# Antibody variants against a PQQ-dependent catabolism-associated CXXCW motif protein

Target, a PQQ-dependent catabolism-associated CXXCW motif protein from Pseudomonadota: MGLGLCALLLTATALADPGGQDNPSTQDLFDADGYRIARFQAPVPETPPGATRLTTEAAARMLSTGRAVAIDVLPSPERPANLPDDALWLPPPHSNIPGSVWLANVGYGRLSPRLETYFREQLDRLTEENPDRALIFYCKADCWMSWNAAKRAAAYGYRQVRWYPRGTDGWTALGLPLRPSQPVPLAPPPEGNRPLE

Starting antibody Fv: VH: QVQLVQSGAEVKKPGASVKVSCKASGYTVTSYGINWVRQATGQGLEWMGWIKFINGYTGYAQKFQGRVTMTRNTSISTAYMELSSLRSEDTAVYYCARLPRREDPDKQGYWGQGTTVTVSS VL: QSVLTQPPSVSAAPGQKVTISCSGSSSNIGNNSVSWYQQLPGTAPKLLIYDASIRASGIPDRFSGSKSGTSATLGITGLQTGDEADYYCGTGMYLPTSRLVFGGGTKLTVL

Modelled complex:
Amino acid sequence: MGLGLCALLLTATALADPGGQDNPSTQDLFDADGYRIARFQAPVPETPPGATRLTTEAAARMLSTGRAVAIDVLPSPERPANLPDDALWLPPPHSNIPGSVWLANVGYGRLSPRLETYFREQLDRLTEENPDRALIFYCKADCWMSWNAAKRAAAYGYRQVRWYPRGTDGWTALGLPLRPSQPVPLAPPPEGNRPLE
Amino acid sequence: QVQLVQSGAEVKKPGASVKVSCKASGYTVTSYGINWVRQATGQGLEWMGWIKFINGYTGYAQKFQGRVTMTRNTSISTAYMELSSLRSEDTAVYYCARLPRREDPDKQGYWGQGTTVTVSS
Amino acid sequence: QSVLTQPPSVSAAPGQKVTISCSGSSSNIGNNSVSWYQQLPGTAPKLLIYDASIRASGIPDRFSGSKSGTSATLGITGLQTGDEADYYCGTGMYLPTSRLVFGGGTKLTVL
């Protein structure tokens, strides 16, 4: 019903495809495990498996009580590997929902082992090892990144996964404030040689 | 009553391995992890790692990566910590713990009684 | 090599007040729950305070905790000889990620 309508409007890429190219098949957009792997900025008609969809009002209510951890998964560039260890580097500025933890890049469909370890470890820290701690995943509206992250957290065994599809766009549409944020740093790749000092 | 009861003291030679058990009771073990902490004589507390009962996932302190293995058997509510390639500096009391969480109603953290491991020639 | 710094020792007379500090960084104390543990000689650590200021069940209100910025403080009033122990702060850390790191400990002597 509503899913079919949203899918028809979104898969109406045939209607909105002026180049005459074929619409991508489901296998072009999803991997074998059902994660989205292309066109991450697009309408998201279905709730991720294992997650509960939230309205802006429900998300705000949950966060005001302190019962959930809000996780922003908006992608961000990593610190360039060629910078000296003591060089100052900041990601591009970004504001998100106050009290959120920003775990950048964990919403891609395929995660490197390094990013998957980062996501697992950060979730364990933030939930204090409680699989029943409520998690709210978001980015902005029409963002498959939060959909993927919620699906993956549910696959890791978290039982109270929430997905907030409107993200920062829905938040500001109700006049709620955002705050500047920084991503939780990702550990650098392991070095092959021990430092002399 | 929440309890963590550990296996008894061990004496080992250098190069051997030791496996310490921690039996949990009085709570739903799949809702928590077990953390392992050691303390050498006259020294402070040192976190070694943790394991989640629900899925067996672990996180190890970097110092122990490659030498420590943590496992669990949910059906008997028991967690295990195995440390291999023992050295004399591994002589310590080894503790298991269920750490406090903000939302837990019991307002407690729980520690096992400790297991002394002595590594000597 | 603790990333959390505590004074190695403190002392005070019975009935007096003492504070024990724990200094860290934004990676640990600044953004994570802080706990305090008492360890009497020959025993396992015992939780006193968690989430910076919440007393564990059964801990008397003469024990208190607070956090400001990247530092945490344990306060003990009405000191008793039975309070003579080692005290540890502990917290999570996100870089490098660790579920728990401890301070080096503080020996409290009640004179």

Heavy- and light-chain residues carry the prefixes H: and L:, and target residues carry none. Numbering is sequential along each chain. All structures and binding outcomes were computed, and nothing was measured.

The site centred on a helix bearing Arg120, Glu121, Asp124 and Arg125 and the following loop, Glu128 to Arg133, with further contacts around Tyr156 and Pro185. Each trial was compared with the parent sequence, meaning the best-ranked design up to that point.

## Trial 1: H:R101T

H:Arg101, in CDR-H3, lay against Glu128 and Asn130. In the threonine variant, predicted recognition of the target was far poorer than in the parent sequence. No reliable pose emerged, but threonine was probably too short to reach this acidic loop, and it lacked arginine's positive charge.

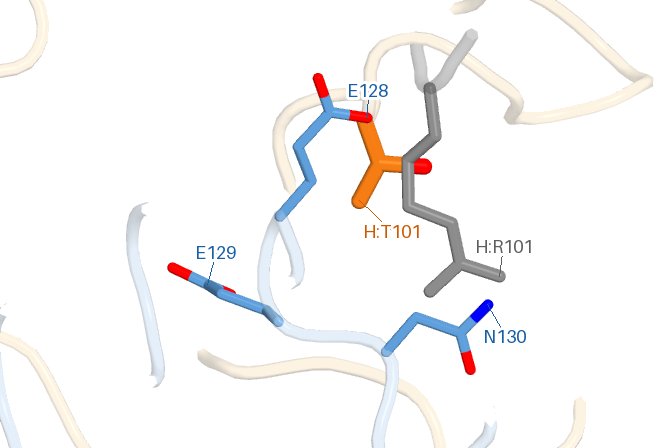
H:R101T beside Glu128, Glu129 and Asn130, with the old side chain gray, the new one orange and target residues blue. Dashes in these pictures mark polar contacts in a single prediction; the discussion ignores those that don't recur across predictions.

## Trial 2: H:T30F + H:R101S + L:M93D

H:Thr30 grazed Pro131, L:Met93 grazed Arg125, and H:Arg101 rested on Glu128 and Asn130. According to the prediction, the variant bound far worse than the parent sequence. Its placement was uncertain. Losing the arginine may have been enough, though the replacements were not separated here.

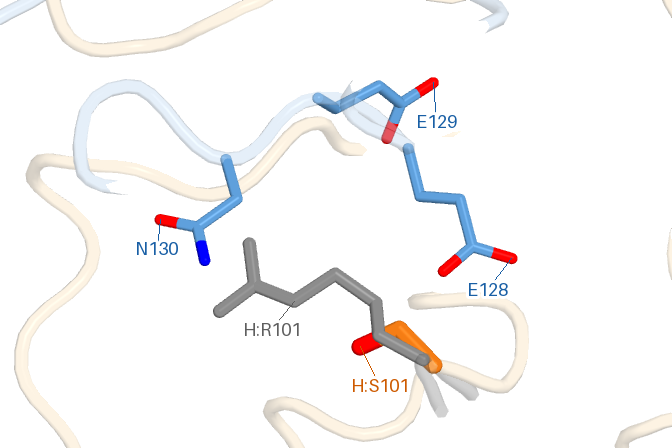
H:R101S overlaid on the parent's pose, with Glu128, Glu129 and Asn130.

## Trial 3: H:N55V + H:R101T

H:Asn55, in CDR-H2, hydrogen-bonded to the Tyr156 backbone and was replaced together with H:Arg101. The modelling pointed to a large loss in affinity and gave no dependable contacts. Valine's side chain cannot form that bond, but H:R101T was already costly alone, so the effect of H:N55V remained unknown.

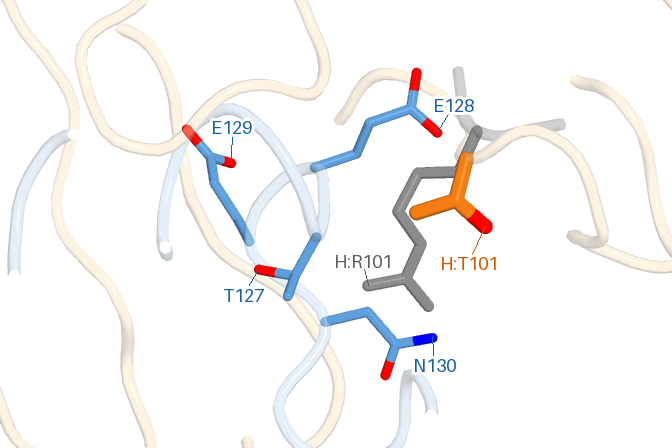
H:R101T overlaid on the parent's pose, with Thr127 to Asn130.

## Trial 4: H:S31N + L:Y94R + L:R99G

H:Ser31 skimmed Glu129 to Asp132 and Arg159. In CDR-L3, L:Tyr94 lay against Arg125, Val184 and Pro185, while L:Arg99 formed a salt bridge with Glu129. Computed recognition was far poorer than in the parent sequence, and the pose was unresolved. Possible causes included the missing bridge, a positive charge beside Arg125 and a poor fit for H:Asn31.

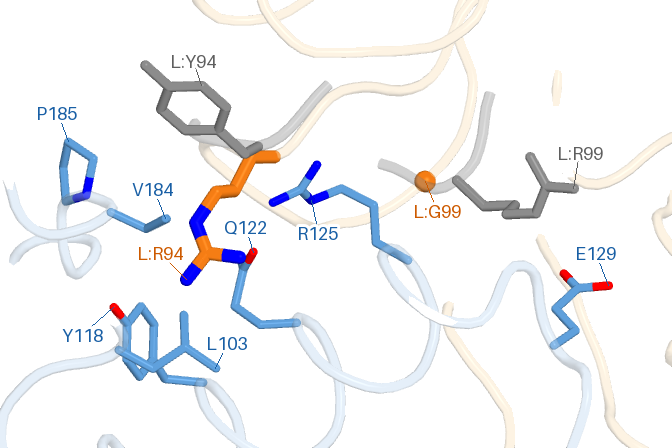
L:Y94R + L:R99G overlaid on the parent's pose, near Arg125, Glu129, Val184 and Pro185.

## Trial 5: H:K52R + L:M93L + L:L95Y

H:Lys52 paired with Asp124 and hydrogen-bonded to Tyr158, L:Met93 brushed Arg125, and L:Leu95 sat against Pro185 and Ala187. The variant was predicted to bind worse than the parent sequence and could not be placed reliably. Charge was conserved, so shape, perhaps the bulk of arginine or tyrosine, was the likelier problem.

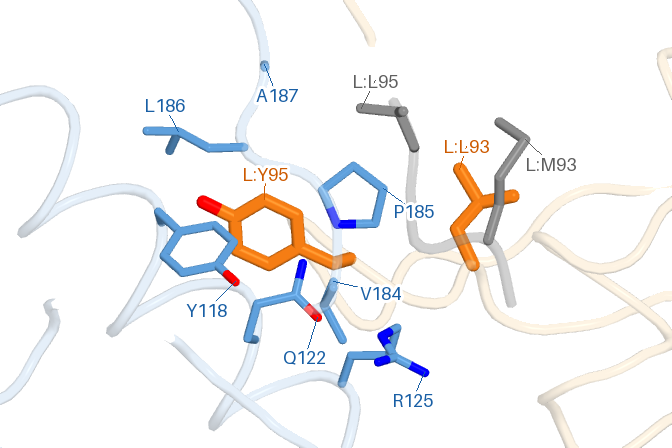
L:L95Y + L:M93L overlaid on the parent's pose, near Arg125, Pro185 and Ala187.

## Trial 6: H:N35F + H:R101G

H:Asn35 hydrogen-bonded to Glu129, whose neighbours met H:Arg101. A large loss in affinity was the computed result, with no trustworthy pose. Phenylalanine offers a carboxylate no hydrogen-bond donor and glycine has no side chain, so either could have loosened the hold on this loop.

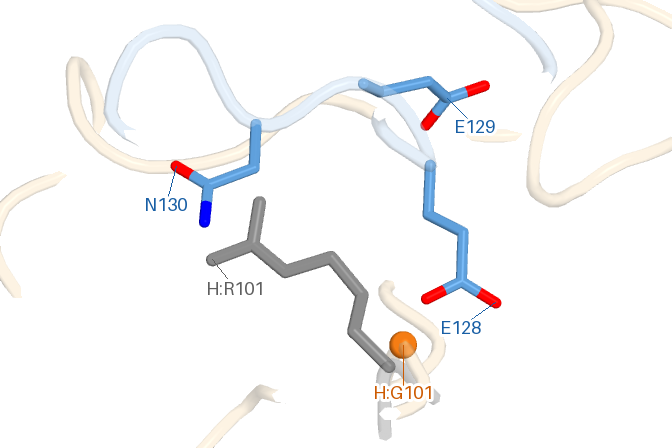
H:R101G overlaid on the parent's pose, with Glu128, Glu129 and Asn130.

## Trial 7: L:T97V

L:Thr97, in CDR-L3, leaned on Glu121 and hydrogen-bonded to Gln122. With valine, modelled recognition was poorer than in the parent sequence. The new contacts were uncertain, but the two residues are similar in size, which suggested that the hydroxyl mattered in this parent.

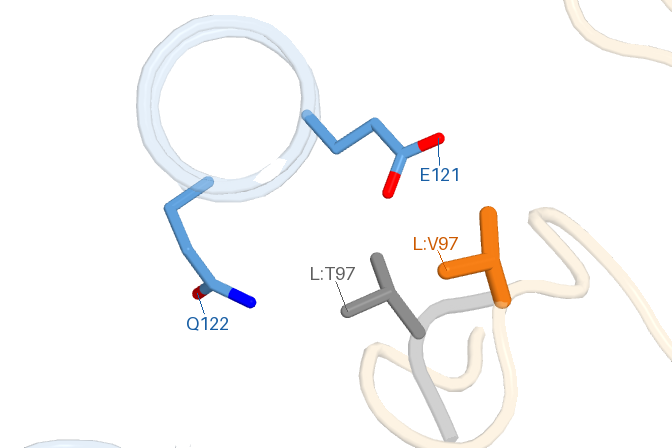
L:T97V with Glu121 and Gln122.

## Trial 8: H:S31A

H:Ser31, in CDR-H1, made only light contact with Glu129 to Asp132 and Arg159. According to the prediction, the alanine variant bound far worse than the parent sequence. No clear pose resulted. A hydroxyl plausibly suited these polar neighbours, although such faint contacts did not explain the size of the loss. The starting design remained the parent.

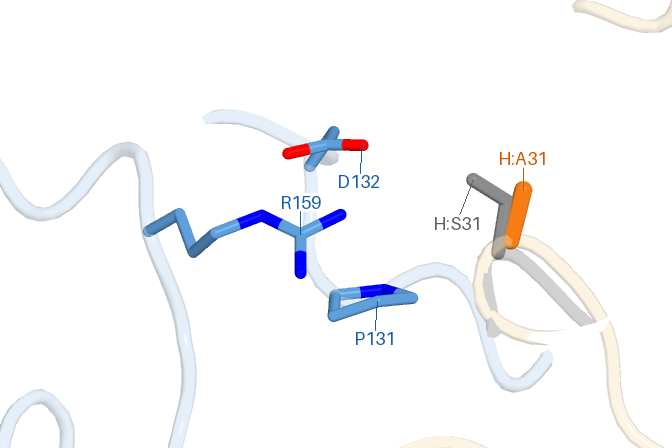
H:S31A overlaid on the parent's pose, with Pro131, Asp132 and Arg159.

## Trial 9: L:S98R

L:Ser98, in CDR-L3, had no consistent contact with the target. The modelling indicated a large gain in affinity, and the variant became the parent sequence.

L:Arg98 lay against Glu121, hydrogen-bonded to it through its own backbone and formed a salt bridge with Glu129. L:Tyr94 left Val184 and Pro185, gaining contact with Glu121 and Asp124 and a hydrogen bond to Glu129, while H:Lys52 lost its bond to Tyr158. A long, positive side chain probably suited this acidic cluster, and the surrounding rearrangement may also have helped.

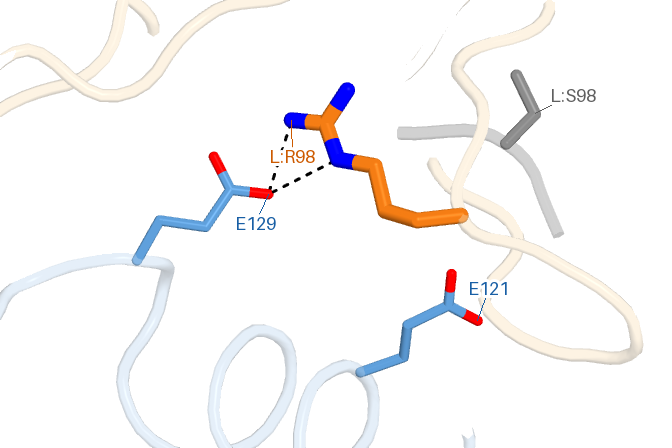
L:S98R with Glu121 and Glu129, the old binder overlaid on the variant's pose.

## Trial 10: H:T28D + H:Y57W + H:L99K

H:Tyr57, in CDR-H2, rested on Arg120, while H:Thr28 and H:Leu99 had no regular partners on the target. Predicted recognition improved over the parent sequence, and all three replacements were carried forward.

H:Trp57 covered Tyr156 as well as Arg120, and H:Asp28 just reached Arg159. H:Lys99 formed a salt bridge with Glu129, while L:Arg98 lost its own. The broader ring and the added lysine were both plausible contributors, but no replacement was tested alone.

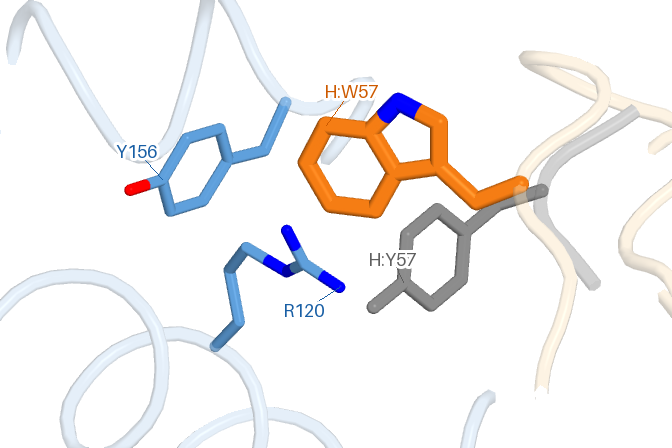
H:Y57W with Arg120 and Tyr156.

## Trial 11: H:R101S

H:Arg101 now hydrogen-bonded to the Glu129 backbone as well as lying along Glu128 and Asn130. The serine variant was predicted to bind far worse than the parent sequence and was dropped. Its pose was unsettled. Like threonine, serine probably could not supply arginine's reach or charge.

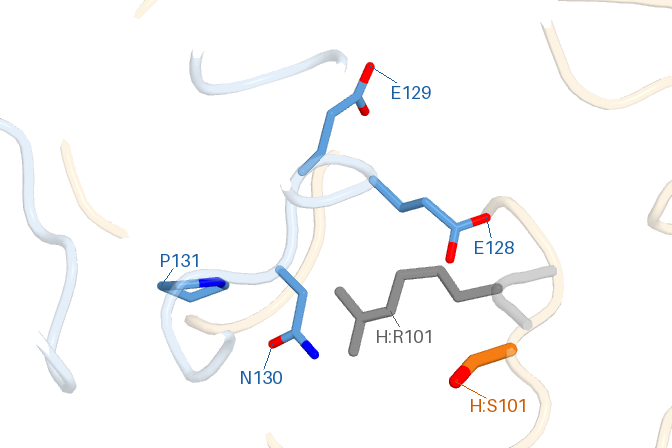
H:R101S overlaid on the parent's pose, with Glu128 to Pro131.

## Trial 12: L:R98S

In this parent, L:Arg98 no longer held a persistent target contact. The computed affinity showed no real difference with serine, and the arginine was retained. The pose shifted, and L:Ser98 hydrogen-bonded to Asp124 and Glu129, while L:Tyr94 lost its Asp124 contact and its bond to Glu129. These changes may have cancelled out, and H:Lys99 may have made the arginine less necessary than in trial 9.

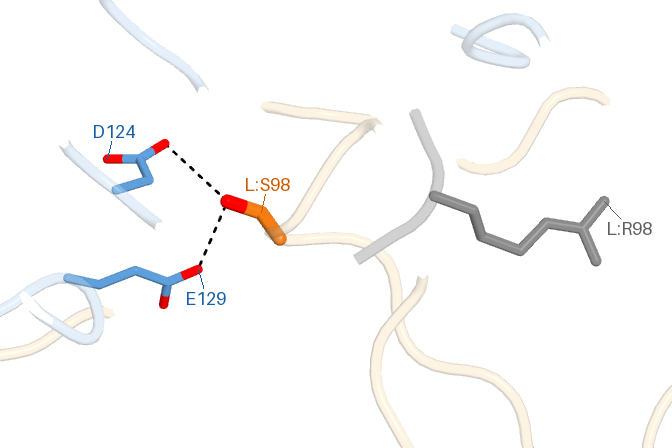
L:R98S with Asp124 and Glu129, the old binder overlaid on the variant's pose.

## Trial 13: L:G92L + L:L95G

In CDR-L3, L:Gly92 made no lasting target contact, and L:Leu95 now only brushed Glu121, Gln122, Pro185 and Ala187. Modelled recognition improved over the parent sequence, and both replacements were kept.

In a shifted pose, the L:Gly95 backbone hydrogen-bonded to Glu121 and L:Leu92 grazed Glu129. L:Arg98 settled against Asp124 and regained its bridge to Glu129. Together, the replacements may have reshaped the loop so that the arginine met the acidic cluster again.

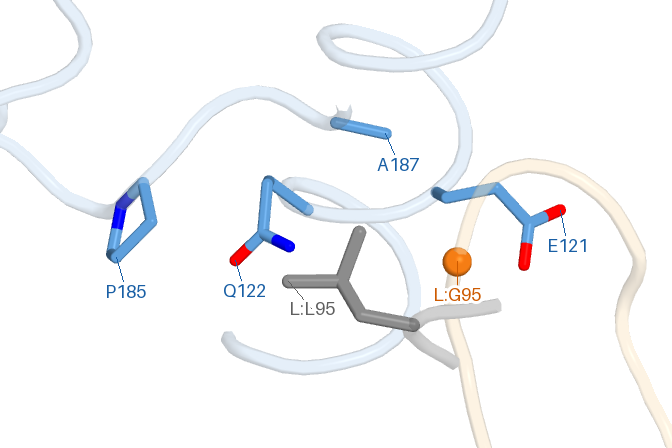
L:L95G with Glu121, Gln122, Pro185 and Ala187.

## Trial 14: L:Y94N + L:R98H

L:Tyr94 lay across Asp124, Arg125 and Glu129, hydrogen-bonding to the last, and L:Arg98 formed salt bridges with Glu121, Asp124 and Glu129. According to the prediction, the variant bound far worse than the parent sequence, which was retained.

The binder moved, L:Asn94 found no stable partner, and L:Gly95 lost its bond to Glu121. L:His98 touched Arg125 and hydrogen-bonded to the Glu121 backbone. Histidine, shorter and mostly neutral, probably could not replace the salt bridges, though the missing tyrosine ring may have mattered as much.

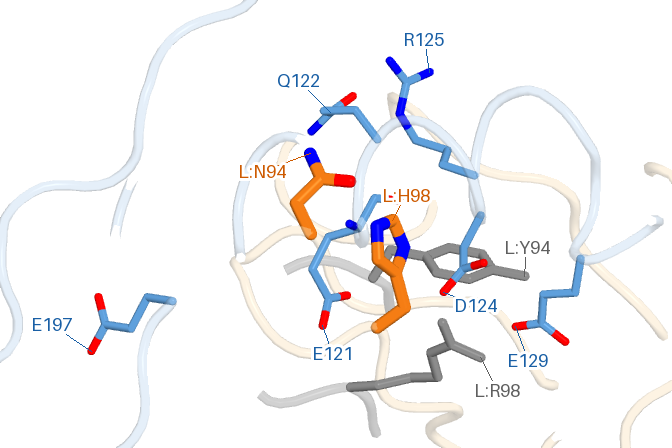
L:Y94N + L:R98H near Glu121, Asp124, Arg125 and Glu129.

## Trial 15: H:K52Y + H:R102Y

H:Lys52 formed a salt bridge with Asp124, and H:Arg102 lay against Glu128, bonding to it through its own backbone. The modelling suggested a large loss in affinity, so the parent sequence stood. No credible pose was obtained. Removing positive charges opposite acidic residues was a likely cause, with each replacement's share unknown.

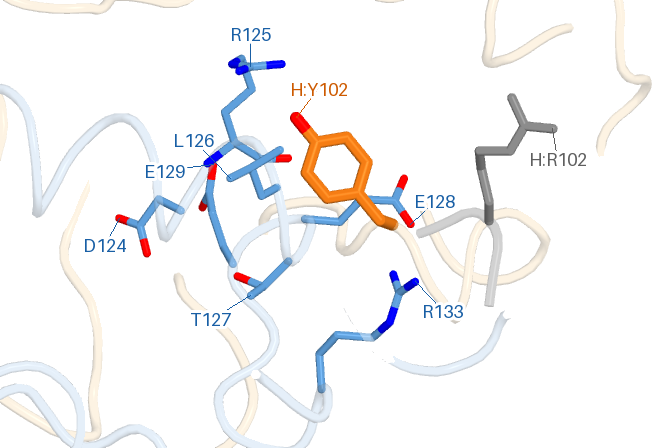
H:R102Y overlaid on the parent's pose, near Asp124, Glu128, Glu129 and Arg133.

## Final design: H:T28D + H:Y57W + H:L99K + L:G92L + L:L95G + L:S98R

The best design overall was the trial 13 variant: VH: QVQLVQSGAEVKKPGASVKVSCKASGYDVTSYGINWVRQATGQGLEWMGWIKFINGWTGYAQKFQGRVTMTRNTSISTAYMELSSLRSEDTAVYYCARKPRREDPDKQGYWGQGTTVTVSS VL: QSVLTQPPSVSAAPGQKVTISCSGSSSNIGNNSVSWYQQLPGTAPKLLIYDASIRASGIPDRFSGSKSGTSATLGITGLQTGDEADYYCGTLMYGPTRRLVFGGGTKLTVL

It was predicted to bind far better than the starting design, and its interface was modelled with confidence.

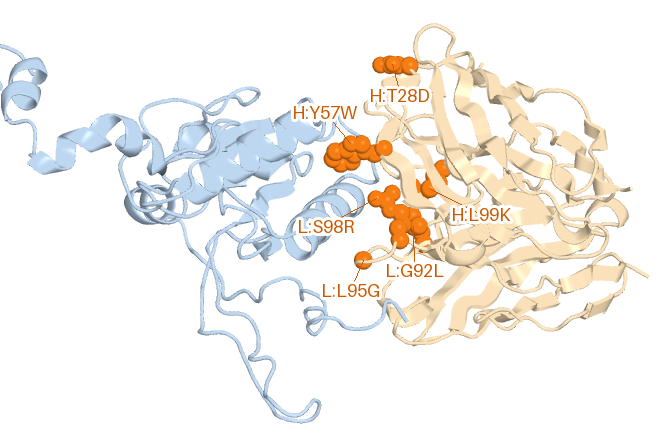
The final complex, with the target pale blue, the binder pale orange and side chains that differ from the start as orange spheres.

## What this target wants from a binder

The predictions favoured long, positive side chains facing the target's acids: L:Arg98 among Glu121, Asp124 and Glu129, H:Lys99 at Glu129, H:Lys52 at Asp124, and H:Arg101 and H:Arg102 along Glu128. Support was clearest for H:Arg101, whereas the value of L:Arg98 depended on its surroundings. The basic Arg133 was met by H:Glu103.

The favoured design also placed aromatic rings against the helices, with L:Tyr94 on Asp124 and Arg125 and H:Trp57 on Arg120 and Tyr156. Small residues supplied hydrogen bonds: H:Thr30 to Arg159, H:Ser31 to Asp132 and Arg159, H:Asn55 to the Tyr156 backbone, and L:Gly95, introduced with L:Leu92, to Glu121.

The predictions disfavoured shortening H:Arg101 and, in the starting design, removing the hydroxyl of H:Ser31 or L:Thr97. They also disfavoured shrinking L:Tyr94 and L:Arg98 together, or exchanging both H:Lys52 and H:Arg102 for tyrosine.